Antibody Fv designs against a Deinococcus VapC family toxin

The site on this VapC toxin, from a type II toxin-antitoxin system of Deinococcus, posed a problem of mixed chemistry. Aromatic and aliphatic side chains lay among acidic, basic and amide groups on helices and loops, so an antibody had to cover nonpolar surface while accommodating polar neighbors. All structures and outcomes here were computed, and no affinity was measured.

Target sequence: MSNLVIVDSDVWSEGFRKVQGEPTPHLLMLRQLVTEGRVQMLGCIRQEVLQGLKSAATFERIRDQLQAFPDVALTERDYERAAKFFNLCRSKGIQGSSTDFLICASSVSYGLPVLTKDKDFDLYAQHLPLQLVKV

Starting Fv: VH: EVQLVQSGGDLVQPGGSLRLSCAVSGFTLSRYMMTWVRQAPGRGLEWVSLIVIFDYTLYADSVKGRFTISRDNSKNTLYLQMNSLRVEDTAVYYCARNSGGGSRGVPFQYWGQGTLVTVSS VL: DIQMTQSPSALSASVGDRVTITCQASQDLSNFLNWYQQKPGKAPKLLIYDASNLQTGVPSRFSGGGSGTDFTFTISSLQPEDIATYYCHQIRNNKVTFGQGTKVELK

Computed backbone of the complex, before any changes:
Amino acid sequence: MSNLVIVDSDVWSEGFRKVQGEPTPHLLMLRQLVTEGRVQMLGCIRQEVLQGLKSAATFERIRDQLQAFPDVALTERDYERAAKFFNLCRSKGIQGSSTDFLICASSVSYGLPVLTKDKDFDLYAQHLPLQLVKV
Amino acid sequence: EVQLVQSGGDLVQPGGSLRLSCAVSGFTLSRYMMTWVRQAPGRGLEWVSLIVIFDYTLYADSVKGRFTISRDNSKNTLYLQMNSLRVEDTAVYYCARNSGGGSRGVPFQYWGQGTLVTVSS
Amino acid sequence: DIQMTQSPSALSASVGDRVTITCQASQDLSNFLNWYQQKPGKAPKLLIYDASNLQTGVPSRFSGGGSGTDFTFTISSLQPEDIATYYCHQIRNNKVTFGQGTKVELK
Repeated sequence: MSNLVIVDSDVWSEGFRKVQGEPTPHLLMLRQLVTEGRVQMLGCIRQEVLQGLKSAATFERIRDQLQAFPDVALTERDYERAAKFFNLCRSKGIQGSSTDFLICASSVSYGLPVLTKDKDFDLYAQHLPLQLVKV
Repeated sequence: EVQLVQSGGDLVQPGGSLRLSCAVSGFTLSRYMMTWVRQAPGRGLEWVSLIVIFDYTLYADSVKGRFTISRDNSKNTLYLQMNSLRVEDTAVYYCARNSGGGSRGVPFQYWGQGTLVTVSS
Repeated sequence: DIQMTQSPSALSASVGDRVTITCQASQDLSNFLNWYQQKPGKAPKLLIYDASNLQTGVPSRFSGGGSGTDFTFTISSLQPEDIATYYCHQIRNNKVTFGQGTKVELK
């Protein structure tokens, strides 16, 4: 499915937040992707969105909405690729979280671009075959 | 089994207001994008409004500022509040369930039965 | 705004004929185009989604194809119950548009 996009947790969290002000271009893109049925969820992104929620009522409400977005399964090879990407970026002085590199590995494995607000992904893309959505 | 049961259609005067209801069963309303589509007599289908997750809403230009889509998830009911009605708003209004936004959703798979709104003096 | 143009606006065909309807979009839709059948007095019914996927329970004489801006809908052998108006539909770029419709009648 070449039309799908992986959406990072920072964009999802903006979408669920009742925050004043104009939506970012990233949130506008997420809304468009949702209306077009083009969102690919990952288990690690689902976890990050939900683990940031303090109340049980909010957790349940958002979990229910996220059930509209099935995960794609990761394999042993995907986790190994994430580790290789982590080590490669570290050798270039670029630090990132384990979740960041699971996202990168998933993006490469499935050929899907990533929508994220995190500028560290621009650094990863200098050394990884990562595609980023331009907003 | 998925069902969308509509109500609220009526004859109203120009400038008037009306609220349409779409009661759903067989699915959790908050997990899906929901839409209103209308069809004027003898005419084609025209999209009216869409509500997605985050309670984000979209409207056709012809109804912006006059119509409001909303939902009450505790009652499993979708609404369309129509204000400042015009003769050109006369149509059969359908509610429809869109996908949840993931790649495996089927767009506009389920439709309500339609309800007639007539705007005339 | 995305314009959707169906051709023809109406057609007459005999039972058993192959019927082809086209839908042209003003912008690239990739494969995000759907086809609906509507019979008089009834809600529309989804037949084809994402250009070529046949909805469950829809007879195999219905098919769809194309991508980008040019799409086709085909009934391989018209049956009397296929008399209806057919619409293409898209929801790309936060815009929802239906084609004008194609009325299919028996000769």

Numbering runs sequentially along each chain. Antibody residues carry the prefix VH or VL, and residues without one belong to the target. Each design was made from, and compared with, the parent sequence, meaning the best one up to that point.

1. VH Val52, in CDR-H2, only grazed Thr35 and was mutated to Asn. Predicted binding was essentially unchanged, and the parent sequence was retained. The Asn lay against Val34, while new contacts appeared elsewhere, including a backbone hydrogen bond between VH Gly101 and Arg38. These brought no net benefit, and the position seemed to tolerate a small polar side chain.

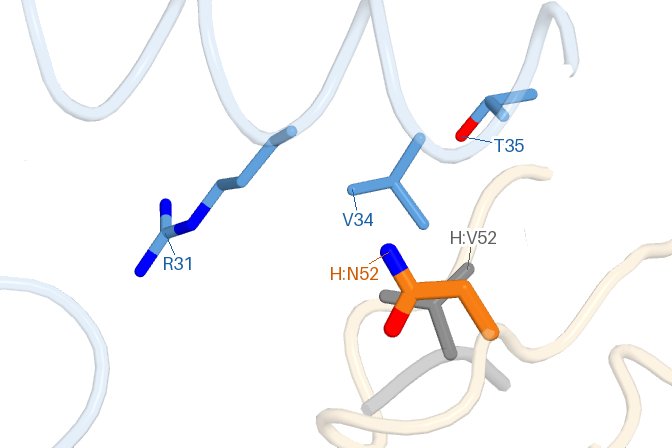
VH Val52 to Asn near target Arg31, Val34 and Thr35, with the old side chain in gray, the new one in orange and target residues in blue. The close-ups each come from a single predicted structure, whose polar contacts are dashed; some don't hold up in repeat predictions, and the text doesn't count them.

2. The mutation VH Tyr56 to Ser replaced a CDR-H2 ring that rested against Arg31. Predicted binding became far weaker, so the mutation was dropped. Ser still reached Arg31, but VL Arg92 lost its packing against Glu36. An aromatic ring offers arginine a broad face and possibly a cation-π interaction, which Ser probably could not replace.

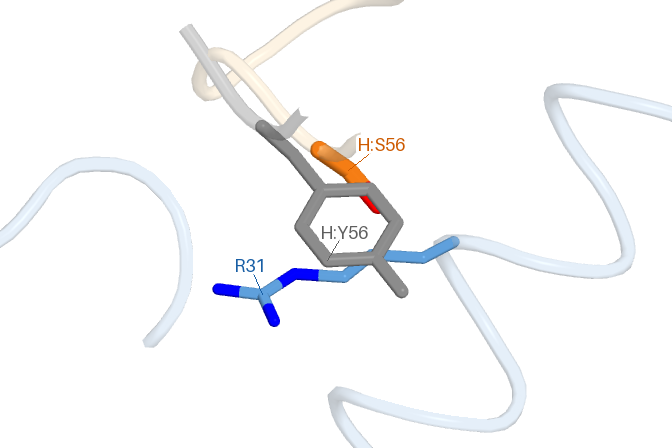
VH Tyr56 to Ser beside target Arg31.

3. In CDR-H3, VH Gly101 was changed to Pro. The Gly had made only glancing contact with Leu33, Val34, Gly37, Arg38, Val39 and Phe69. This design had stronger predicted binding and became the parent sequence. Pro settled against Ala68 and Pro70; elsewhere, VH Thr28 met Asp64, and VH Val52 and VH Tyr56 met Thr35. The ring probably supplied useful nonpolar surface and may also have restrained the loop.

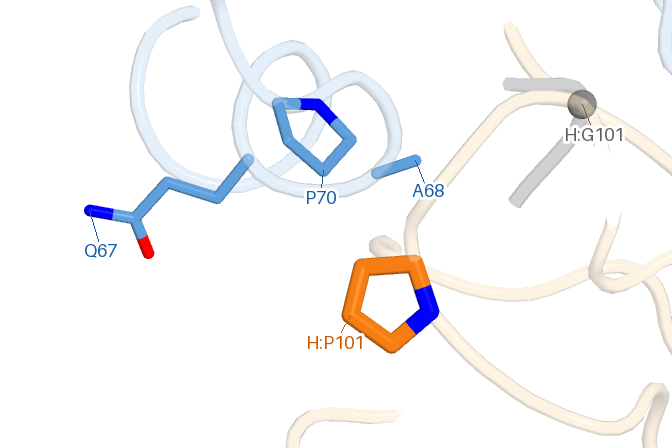
VH Gly101 to Pro near target Gln67, Ala68 and Pro70, with the old binder superposed on the new pose.

4. VH Arg31 to Tyr altered a CDR-H1 residue that lay along Asp64 and Gln67, forming a salt bridge with the former and a hydrogen bond with the latter. The result was weaker predicted binding, and the parent sequence stood. Tyr hydrogen-bonded to Asp64 and pressed against Asp64 and Gln65, but no longer engaged Gln67. The VH Thr28 contact with Asp64 and the VH Phe54 backbone hydrogen bond to Gln65 also disappeared. The bulky ring may have fitted this helix poorly and disturbed neighboring contacts.

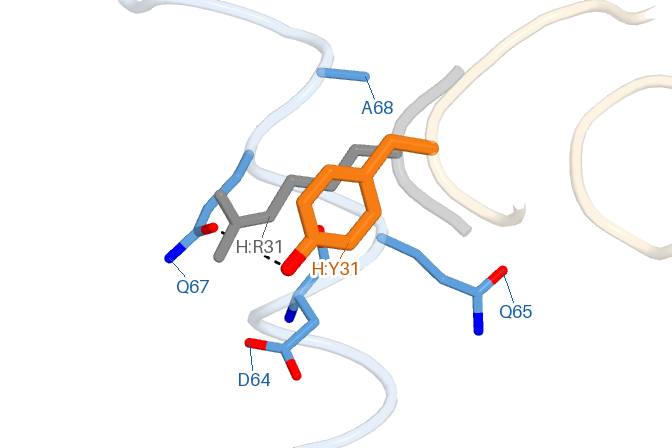
VH Arg31 to Tyr beside target Asp64, Gln65, Gln67 and Ala68.

5. This design combined VH Leu50 to Phe, VH Phe54 to Gln, VH Leu58 to Phe and VL Asn93 to Arg. Both leucines had brushed Thr35, and VL Asn93 had hydrogen-bonded to Gln32 and, through its backbone, to Glu36. VH Phe54 had occupied a pocket formed by Trp12, Gly15, Phe16 and Leu30. Predicted binding was much weaker, and none of the mutations was kept. The complex could not be modelled reliably. A polar Gln in the nonpolar pocket was a plausible liability, but its effect could not be separated from the others.

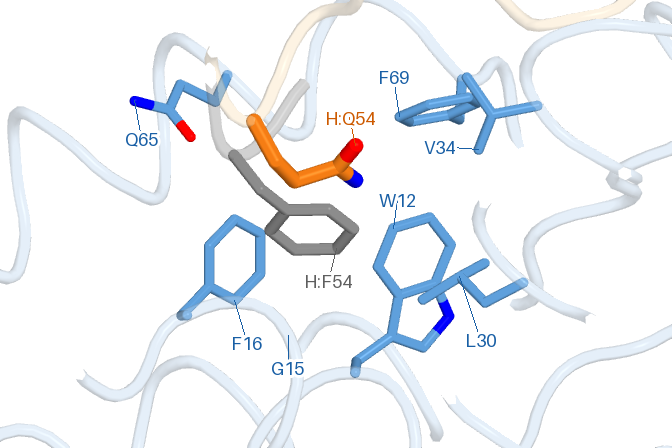
VH Phe54 to Gln among target Trp12, Gly15, Phe16 and Leu30.

6. VH Ser30 to Ala, VH Phe54 to Leu, VH Pro101 to Thr and VL Ile91 to Thr were introduced together. VH Phe54 had filled the Trp12 pocket, and VH Pro101 had rested on Ala68 and Pro70. VH Ser30 had only skimmed Asp64 and Gln65, as had VL Ile91 at Thr35 and Glu36. The combination gave far weaker predicted binding and was discarded. With no dependable pose, the cause remained open, although reshaping two packing residues at once may have contributed.

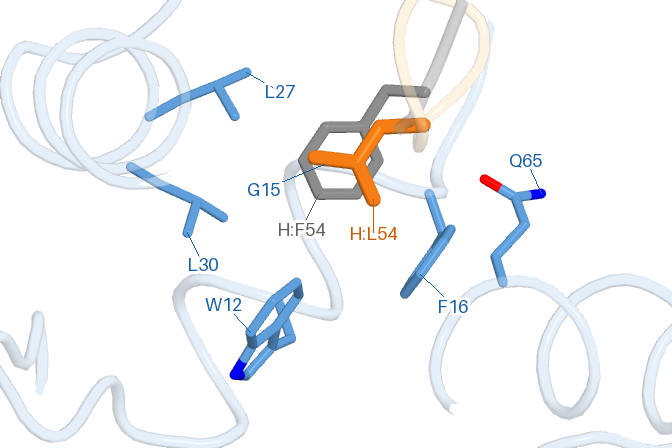
VH Phe54 to Leu among target Trp12, Gly15, Phe16 and Leu30.

7. The mutations here were VH Arg31 to Leu, VH Leu58 to Phe, VL Ile91 to Val and VL Arg92 to Tyr. VH Arg31 had formed a salt bridge with Asp64, and VL Arg92 one with Glu36, despite sitting near the like-charged Arg38. VH Leu58 and VL Ile91 had lightly touched Thr35. Binding was predicted to be much weaker, leaving the parent sequence in place. The binding geometry was too uncertain to interpret. Removing both arginines from their acidic partners could have mattered, but no single mutation could be blamed.

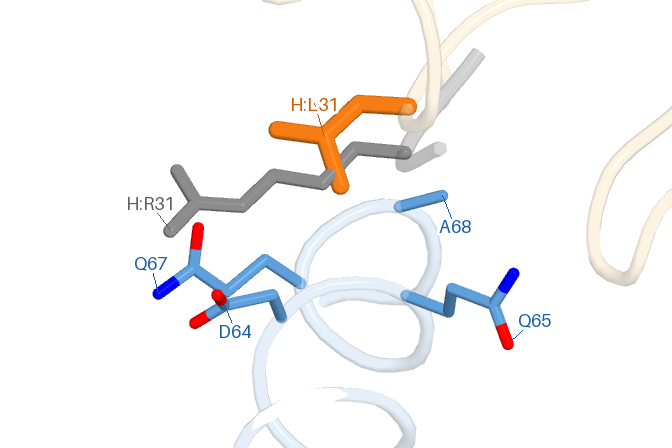
VH Arg31 to Leu near target Asp64, Gln65, Gln67 and Ala68.

8. VH Phe54, which packed against Trp12, Gly15, Phe16 and Leu30 and hydrogen-bonded to Gln65 through its backbone, was mutated to Met. Predicted binding strengthened, and this design became the parent sequence. Met preserved all these interactions, although VH Arg31 lost its packing on Asp64 and VH Ile53 its packing on Phe16. The contacts alone did not explain the gain. A flexible thioether may have conformed to the pocket better than a rigid ring.

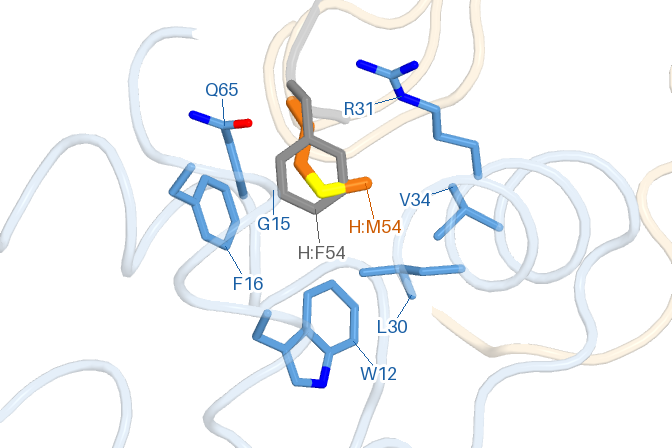
VH Phe54 to Met among target Trp12, Gly15, Phe16 and Leu30.

9. VH Ile53 to Val shortened a side chain in contact with Trp12, Val34, Gln65 and Phe69. Little changed in predicted binding, and the parent sequence stayed. Val no longer reached Trp12 but held the other contacts, suggesting that the extra carbon of Ile contributed little.

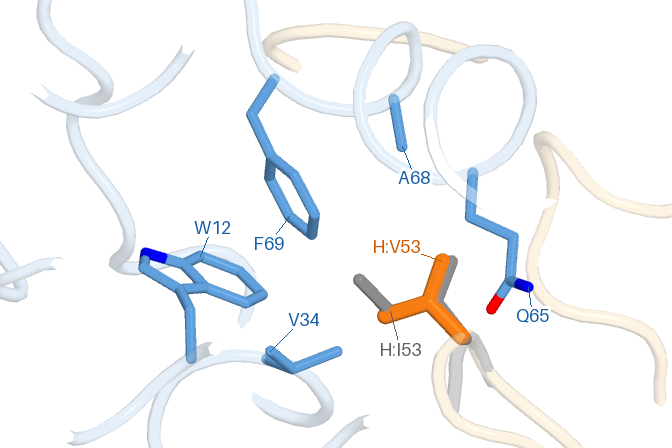
VH Ile53 to Val near target Trp12, Val34, Gln65 and Phe69.

10. VH Tyr56, still lying against Arg31, was replaced by Val. Much weaker binding was predicted, and the mutation was not kept. Val touched Arg31, but the Fv shifted on the target and VH Thr28 lost contact with Asp64. Since both a small polar and a small nonpolar replacement fared badly, the size or aromatic character of Tyr probably mattered.

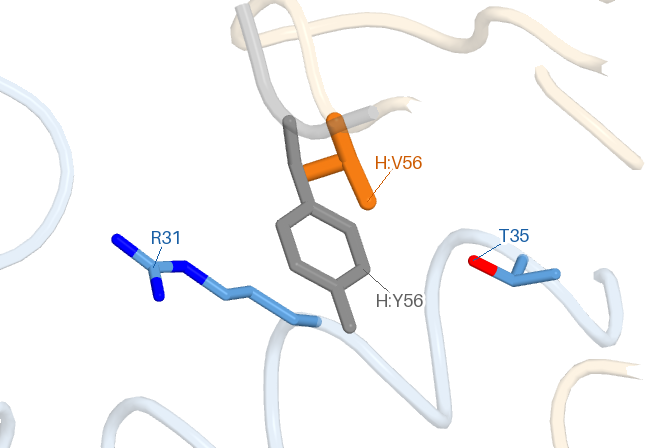
VH Tyr56 to Val near target Arg31 and Thr35.

11. VH Ser103, in CDR-H3 and loosely in touch with Leu4, Gly37, Arg38 and Val39, was changed to Leu. Predicted binding remained about level, so the parent sequence was retained. Leu merely grazed Gly37, apparently finding no surface against which to bury its added bulk.

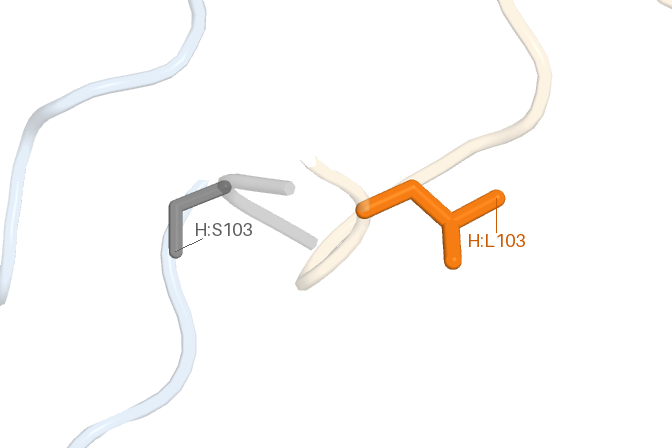
VH Ser103 to Leu, with the old binder superposed on the new pose and no target residue close enough to be drawn.

12. VH Arg31 was mutated to Lys. In this parent sequence the Arg hydrogen-bonded to Gln67 and lay against Gln67 and Ala68. The design was comparable in predicted binding and was not adopted. Lys packed along Asp64 and Gln67 without the hydrogen bond, and VH Thr28 lost its Asp64 contact. The guanidinium group therefore seemed dispensable.

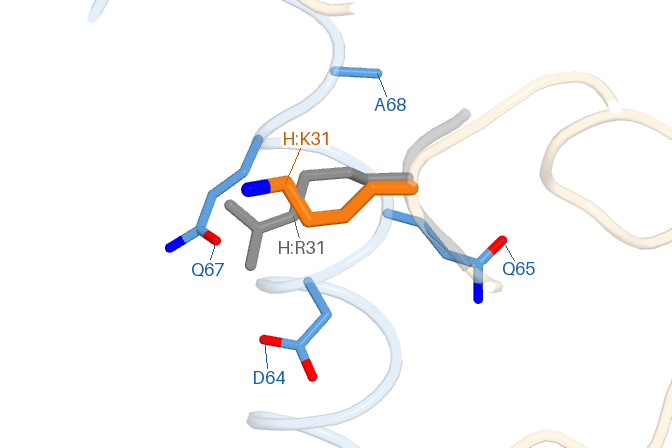
VH Arg31 to Lys beside target Asp64, Gln65, Gln67 and Ala68.

13. VH Arg31 to Thr, VH Met54 to Thr, VH Gly105 to Leu and VL Arg92 to Glu were combined. VH Arg31 had engaged Gln67 and Ala68, VH Met54 the Trp12 pocket, and VL Arg92 the carboxylate of Glu36; VH Gly105 had no consistent partner. Predicted binding weakened sharply, and the set was rejected. No trustworthy complex emerged. Thr might have underfilled the pocket and Glu might have repelled Glu36, but neither effect was isolated.

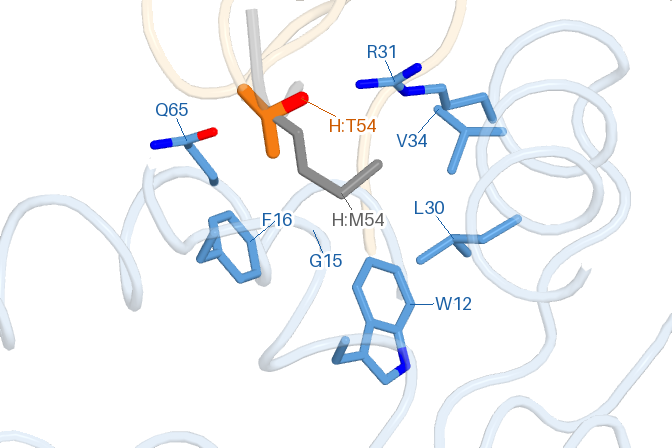
VH Met54 to Thr near target Trp12, Gly15, Phe16 and Leu30, with the variant superposed on the earlier design's pose.

14. This design carried VH Arg31 to Pro, VH Ile53 to Val, VH Pro101 to Asn and VH Gly102 to Leu. VH Arg31 had contacted Gln67 and Ala68, and VH Ile53 had touched Trp12, Val34, Gln65 and Phe69. VH Pro101 had rested on Ala68, with which VH Gly102 shared a backbone hydrogen bond. Predicted binding was stronger, and all four mutations entered the parent sequence. VH Pro31 lay against Gln67 and Ala68, VH Val53 against Gln65 and Phe69, and VH Asn101 against Pro70, while the VH Thr28 contact with Asp64 was lost. VH Leu102 kept the backbone hydrogen bond and added packing on Ala68 and Phe69. That extra nonpolar contact was a plausible source of the gain, but only the Val had been tested alone, with a neutral result.

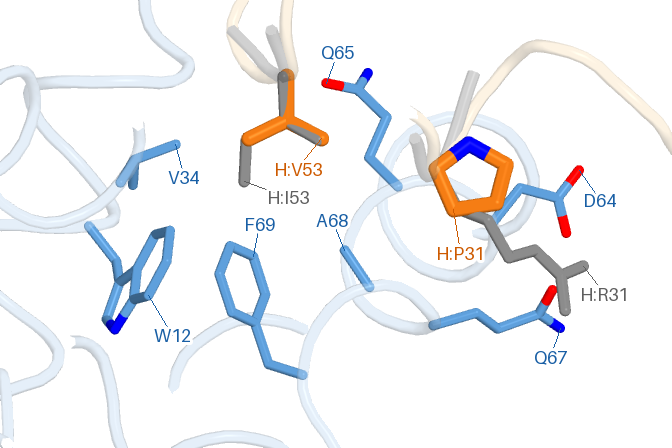
VH Ile53 to Val and VH Arg31 to Pro near target Gln65, Gln67, Ala68 and Phe69.

Design 14 was the best overall, with a confidently modelled interface and far stronger predicted binding than the starting Fv. Its net mutations were VH Arg31 to Pro, VH Ile53 to Val, VH Phe54 to Met, VH Gly101 to Asn and VH Gly102 to Leu.

Final Fv: VH: EVQLVQSGGDLVQPGGSLRLSCAVSGFTLSPYMMTWVRQAPGRGLEWVSLIVVMDYTLYADSVKGRFTISRDNSKNTLYLQMNSLRVEDTAVYYCARNSGNLSRGVPFQYWGQGTLVTVSS VL: DIQMTQSPSALSASVGDRVTITCQASQDLSNFLNWYQQKPGKAPKLLIYDASNLQTGVPSRFSGGGSGTDFTFTISSLQPEDIATYYCHQIRNNKVTFGQGTKVELK

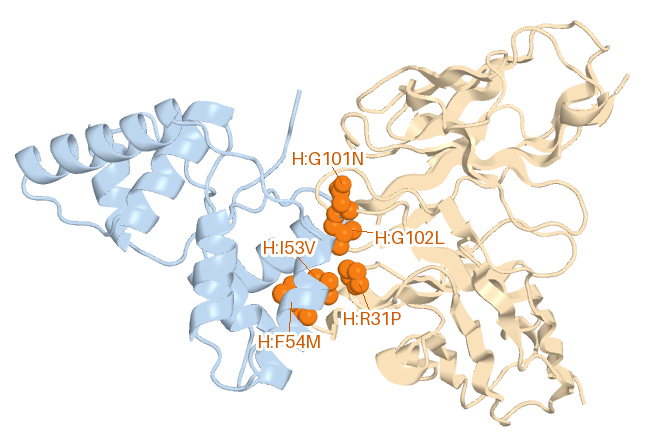
The whole final complex, with the target in pale blue, the binder in pale orange and side chains that differ from the start as orange spheres.

For this target, the predictions favored a nonpolar side chain at VH position 54, with Met preferred to Phe in the pocket of Trp12, Gly15, Phe16 and Leu30, and an aromatic VH Tyr56 against Arg31. They also favored CDR-H3 packing on Ala68, Phe69 and Pro70, supplied by VH Pro101 or, within a larger set of mutations, by VH Asn101 and VH Leu102. VH position 53 accepted Ile or Val, and VH position 31 accommodated Arg, Lys or, in combination, Pro against Gln67. The best design retained the salt bridge from VL Arg92 to Glu36 and the hydrogen bonds from VL Asn93 to Gln32 and Glu36, though neither residue was mutated alone. The predictions argued against small side chains at VH position 56 and Tyr at VH position 31, and gave no reward for Leu at VH position 103. Combinations that put Gln, Leu or Thr at VH position 54, or removed VL Arg92, were also disfavored, although the responsible mutations remained unidentified.